Biochemist: The target is a KOW domain-containing protein from Clostridia: MLRRGTVVVSLKGHDQGTLMCVLGVNEKAVLVCDGRERKLSKPKSKNPKHIRPLDRYLSEEQLRTDKQIRKALKLIAEE

The starting design is a 93-residue minibinder: NQEEEELSQLSDEGQLFFLKKFLYQMGLSEEDIEEIMKRAKELKEKNPNLSYREIFRKLKKIYEEEAEEAGGEEGEEYMTRSMYLEMFLKYIQ

Where do they meet?

Structural biologist: The target offers strand residues L23 to N26, A29, L31, K44 and S45, plus loop residues including R4, K28, R38 and L40 to P43. From the binder's fifth helix, T80, M83 and Y84 gather around target L31. Binder D32, E64 and E76 form salt bridges with target K42, K28 and R38, respectively. All structures and binding effects here are computational predictions, not experimental measurements.

Biochemist: The first candidate combines E76Q and Y84R. Is the target predicted to be bound less tightly?

Structural biologist: Yes, far less tightly, and no reliable pose emerges. Glutamine removes the charge that pairs with target R38, while arginine puts a charge where tyrosine rests on hydrophobic target L31. Either could be responsible, and neither is kept.

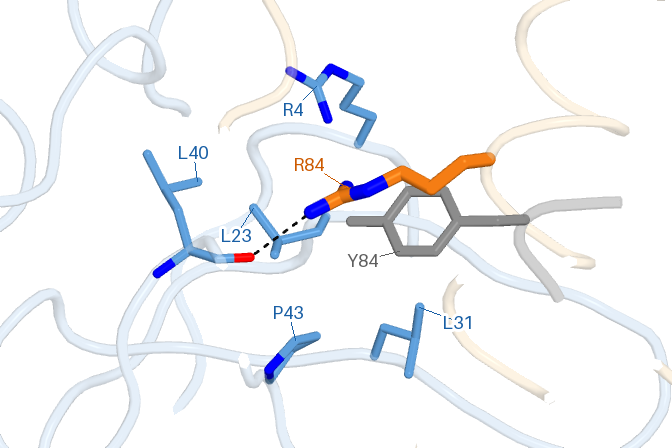
Y84R near target L23, L31 and P43, with the old side chain gray, the new one orange and target residues blue. These views use one predicted model apiece and draw its polar contacts as dashes; the text follows the consensus of the predictions, so the two can differ.

Biochemist: Is the S29A variant modelled to bind more tightly than the running best?

Structural biologist: Yes, more tightly. This binder loop residue keeps its backbone hydrogen bond to the backbone of target S41, and now also nestles against target S41 and K42. A methyl group may fit there more comfortably than a polar side chain. S29A carries forward.

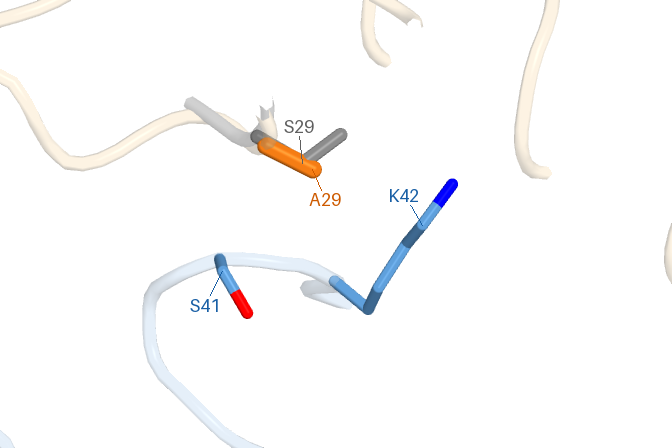
S29A beside target S41 and K42.

Biochemist: Tell me what R81Y does to predicted affinity.

Structural biologist: It lowers it. Neither residue at this fifth-helix position holds a steady target contact, but binder A29 slips off target K42, so the effect is presumably indirect. R81 stays.

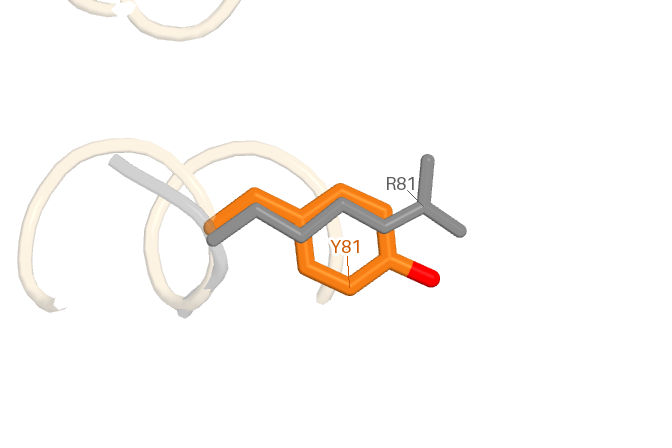
R81Y, with no target residue close enough to draw.

Biochemist: Should we expect a looser hold after I36H?

Structural biologist: Yes, a looser one is predicted. Neither side chain, in the binder's third helix, steadily engages the target. Elsewhere, contacts form with target S45 and A29, while others with K42 and K44 disappear, as does binder E68's salt bridge to target K28. A polar ring might disturb the binder's own packing. I36 stays.

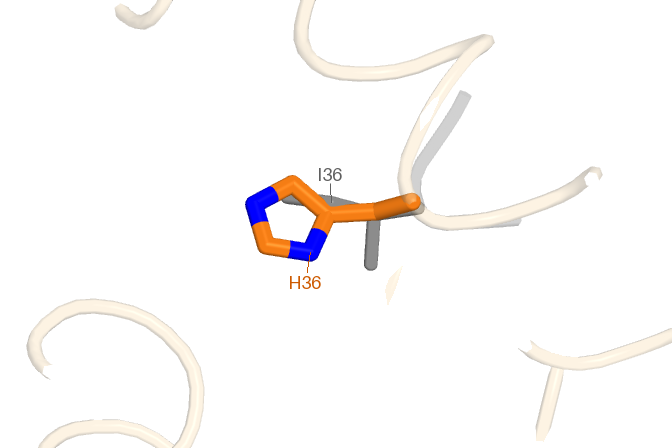
I36H, with no target residue near enough to show.

Biochemist: With A40V and M83I together, is computed binding tighter than for the running best?

Structural biologist: Yes, much tighter. Binder position 40, in the third helix, has no steady target contact before or after. At 83, isoleucine keeps methionine's contacts with target V25, N26, A29 and L31, and trades V30 for G24. Binder E76 also gains a hydrogen bond to target S45's backbone, though E86 loses its bond to target N26. A stiffer, branched side chain may suit the strand surface, but the credit cannot be divided. Both mutations carry forward.

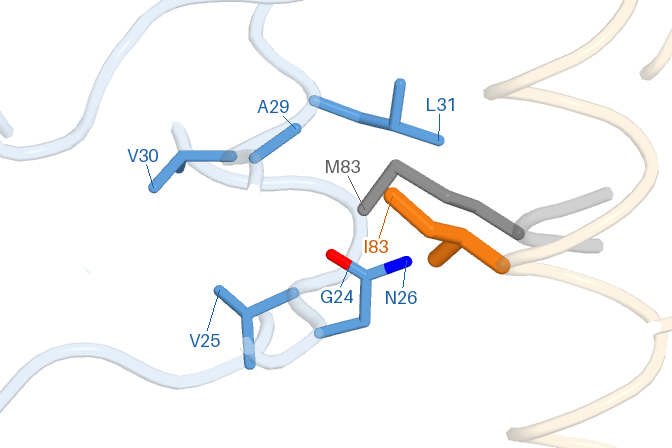
M83I against target G24, V25, N26, A29, V30 and L31.

Biochemist: What do E76R and M79F together do to predicted affinity?

Structural biologist: They lower it sharply. Arginine gives up the salt bridge to target R38 and the hydrogen bond to S45, which it now only grazes. Phenylalanine moves from methionine's place on target A29 and S45 to G24, V25, N26 and L31. The pose shifts, and the binder's loop loses its backbone bond to target S41. Charge repulsion, added bulk or both could be at work. Neither is kept.

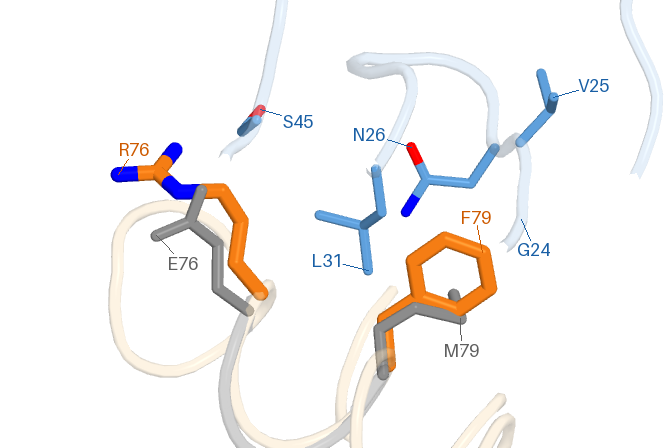
M79F and E76R near target G24, V25, N26, L31 and S45, with the old binder laid onto the new pose.

Biochemist: Will the target be bound less tightly after L50K?

Structural biologist: No, about equally tightly in the prediction. This binder loop position makes no lasting target contact with either residue, which probably explains the tolerance. The running best keeps L50.

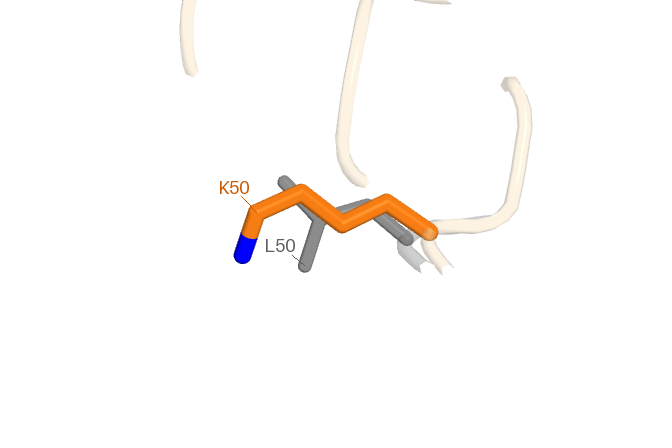
L50K, with no target residue within drawing range.

Biochemist: Is the Y84L variant expected to bind more tightly than the running best?

Structural biologist: No, predicted binding is far weaker. Leucine still touches target L31, and binder M87 gains target L23, but binder E76 loses its hold on target S45. Hydrophobicity alone seems insufficient; tyrosine's larger shape may help seat the helix. Y84 stays.

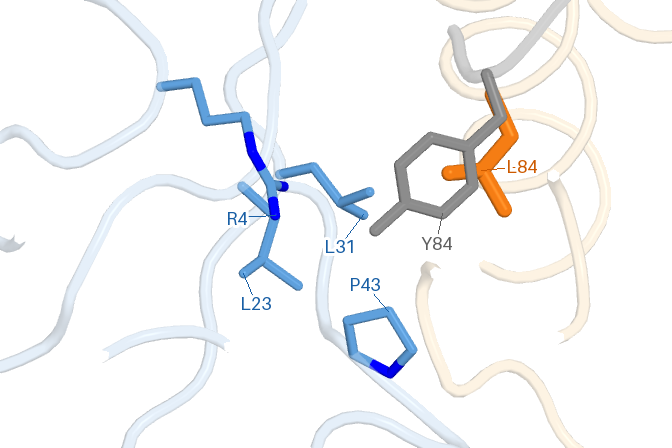
Y84L near target R4, L23, L31 and P43.

Biochemist: Tell me what M87D does to computed affinity.

Structural biologist: It lowers it greatly. Methionine only brushes target R4, L23 and G24, and aspartate only the latter pair, while binder E76's hydrogen bond to target S45 goes. Such light contacts hardly explain the drop, though a charge beside hydrophobic L23 may be costly. M87 stays.

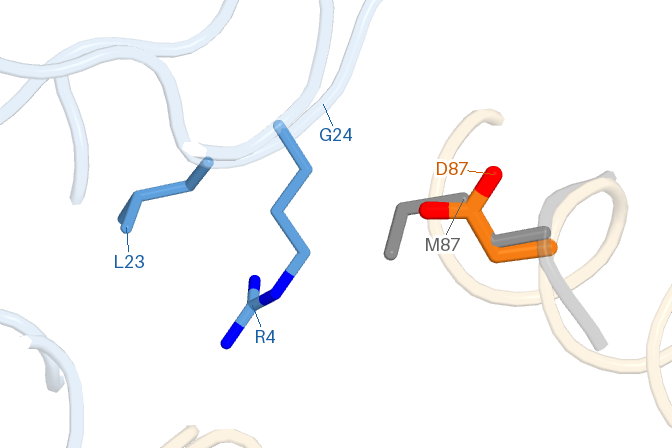
M87D near target R4, L23 and G24.

Biochemist: Is the target predicted to be held less tightly after E86R?

Structural biologist: Yes, less tightly. Glutamate only skims target V25 and N26, whereas arginine hydrogen-bonds to V25's backbone and leans on N26. Those added contacts do not account for the loss. E86 stays.

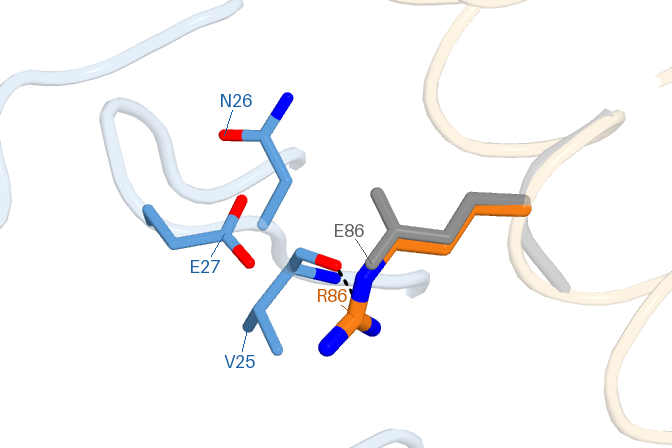
E86R beside target V25, N26 and E27.

Biochemist: Does the E76S variant bind more tightly than the running best in the model?

Structural biologist: Yes, it does. Serine preserves the packing against target K44 and S45 and the hydrogen bond to S45's backbone. Glutamate's salt bridge to target R38 goes, but binder E73 takes it over. A short polar side chain apparently suffices when a neighbour supplies the charge. E76S carries forward.

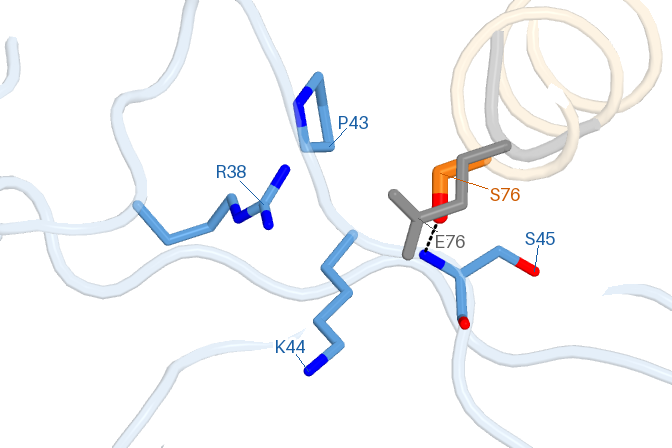
E76S among target R38, P43, K44 and S45.

Biochemist: And what does S76A do to predicted affinity?

Structural biologist: It lowers it. Alanine loses the hydrogen bond and the close packing, merely grazing target P43 and S45. Binder M79 also leaves target S45, and Y84 leaves target L31. That suggests the hydroxyl helps anchor the helix. S76 stays.

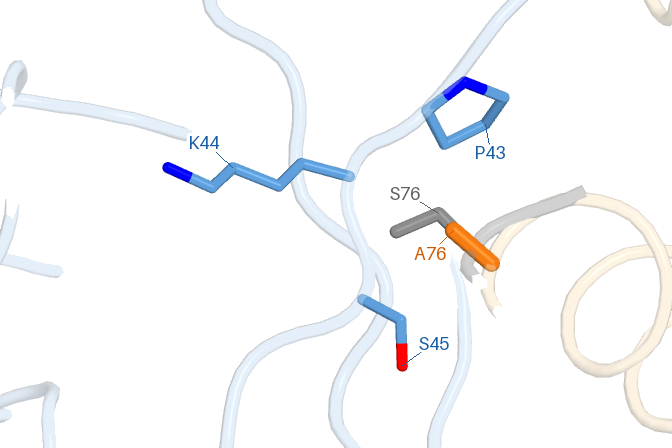
S76A near target P43, K44 and S45.

Biochemist: Will modelled binding be looser after I83V?

Structural biologist: No, about equally tight. Valine covers the same target residues, G24, V25, N26 and L31, and binder E64 gains contact with target K28. Either branched side chain seems to fit. The running best keeps I83.

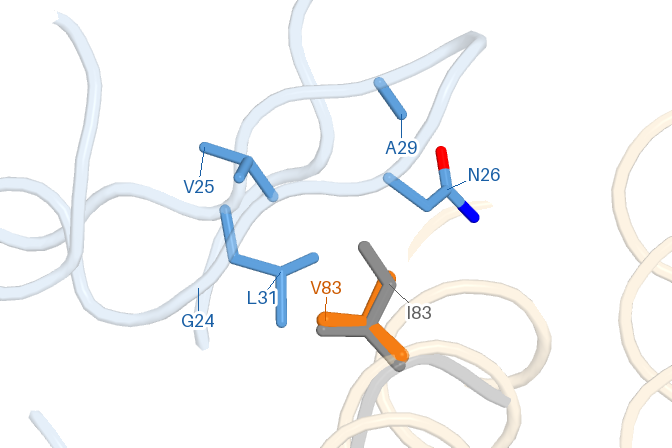
I83V against target G24, V25, N26, A29 and L31.

Biochemist: Is the T80F variant predicted to bind more tightly than the running best?

Structural biologist: No, more weakly. Phenylalanine retains threonine's contacts with target L31 and P43 and adds K42, but binder A29 stops packing against target S41, and S76 against target K44. The ring may crowd its neighbours off the surface. T80 stays.

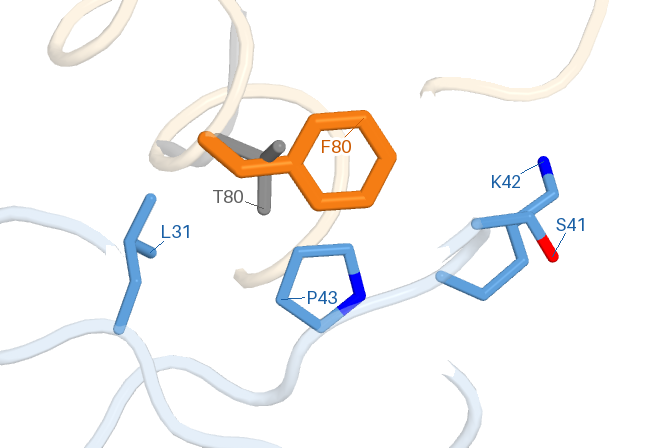
T80F among target L31, S41, K42 and P43.

Biochemist: Tell me what M26V does to expected affinity.

Structural biologist: The prediction is essentially unchanged. Methionine, in the binder's second helix, lies against target R4, while the shorter valine only brushes target R4 and L40. That contact probably contributes little. M26 stays.

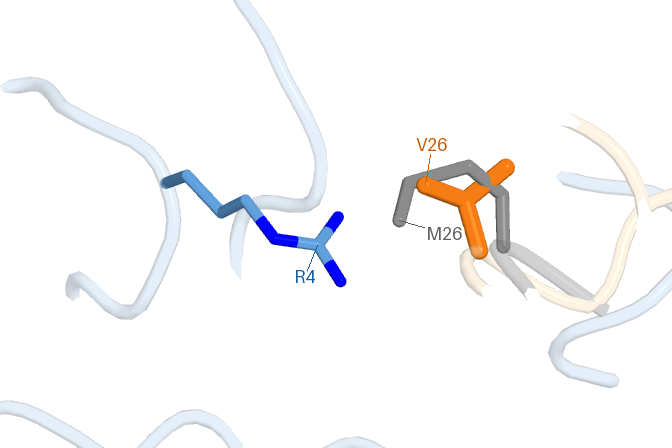
M26V near target R4.

Biochemist: Will the target be bound less tightly after M79S with Y84F?

Structural biologist: Yes, less tightly in the prediction. Serine makes only glancing contact where methionine rests on target A29 and S45, while phenylalanine keeps tyrosine's contact with target L31. Binder A29 loses its hold on target S41, and M87 replaces M26 against target R4. Lost bulk at 79 or the missing hydroxyl at 84 could each matter. Neither mutation is kept.

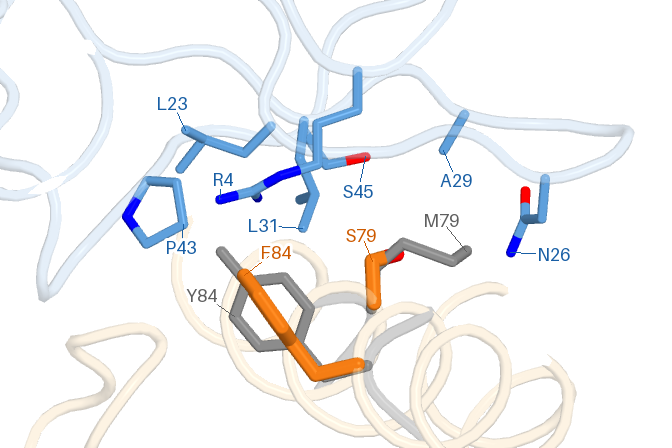
M79S and Y84F near target A29, L31, P43 and S45.

Biochemist: Does the E68T variant have tighter computed binding than the running best?

Structural biologist: No, it is essentially unchanged. Threonine, in the binder's fourth helix, cannot keep glutamate's salt bridge to target K28. Binder E64 gains contact with that lysine and may compensate. E68 stays.

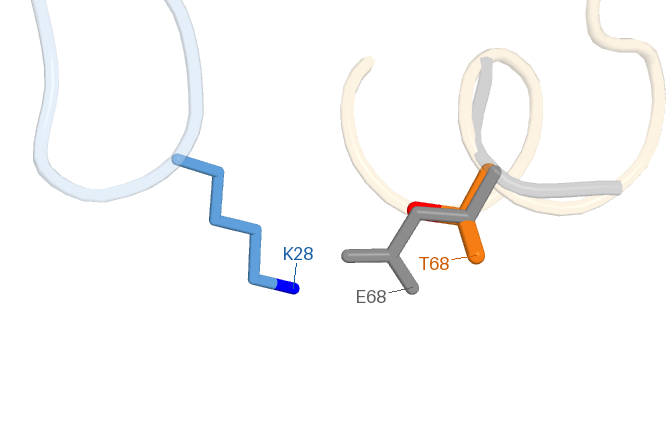
E68T beside target K28.

Biochemist: Which design is best overall?

Structural biologist: The one carrying S29A, A40V, M83I and E76S, predicted to bind far better than the start, with a confidently modelled interface: NQEEEELSQLSDEGQLFFLKKFLYQMGLAEEDIEEIMKRVKELKEKNPNLSYREIFRKLKKIYEEEAEEAGGEEGSEYMTRSIYLEMFLKYIQ

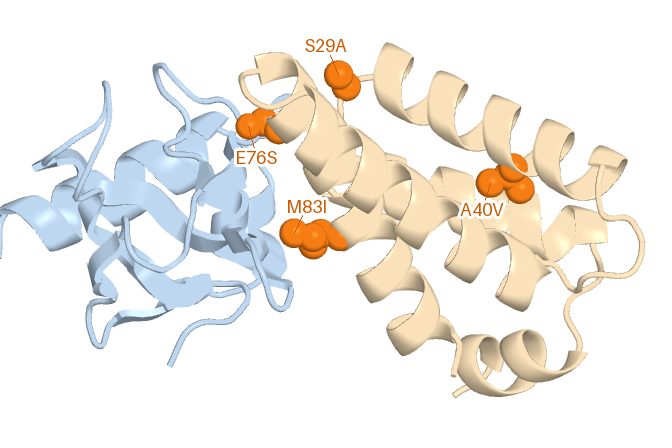
The final complex, with the target pale blue, the binder pale orange and side chains that differ from the start as orange spheres.

Biochemist: So what does this target want from a binder?

Structural biologist: The predictions favor a helix lying closely against its strands, with isoleucine or valine at binder position 83, tyrosine at 84 and compact threonine at 80, all around target L31. They favor serine at 76, bonded to target S45's backbone, and alanine at 29, pairing backbone to backbone with target S41. Methionine at 79 is worth retaining, though its replacements come only alongside other mutations.

Acidic binder residues meet the basic rim: E31, D32 and E77 at target K42, E73 at R38, and E68 at K28, although that last bridge looks dispensable. Binder positions 26 and 50 also appear tolerant.

The predictions disfavor a bulky ring at 80, leucine at 84, aspartate at 87, arginine at 86 and alanine at 76. They also favor keeping binder I36 and R81, even though neither steadily touches the target.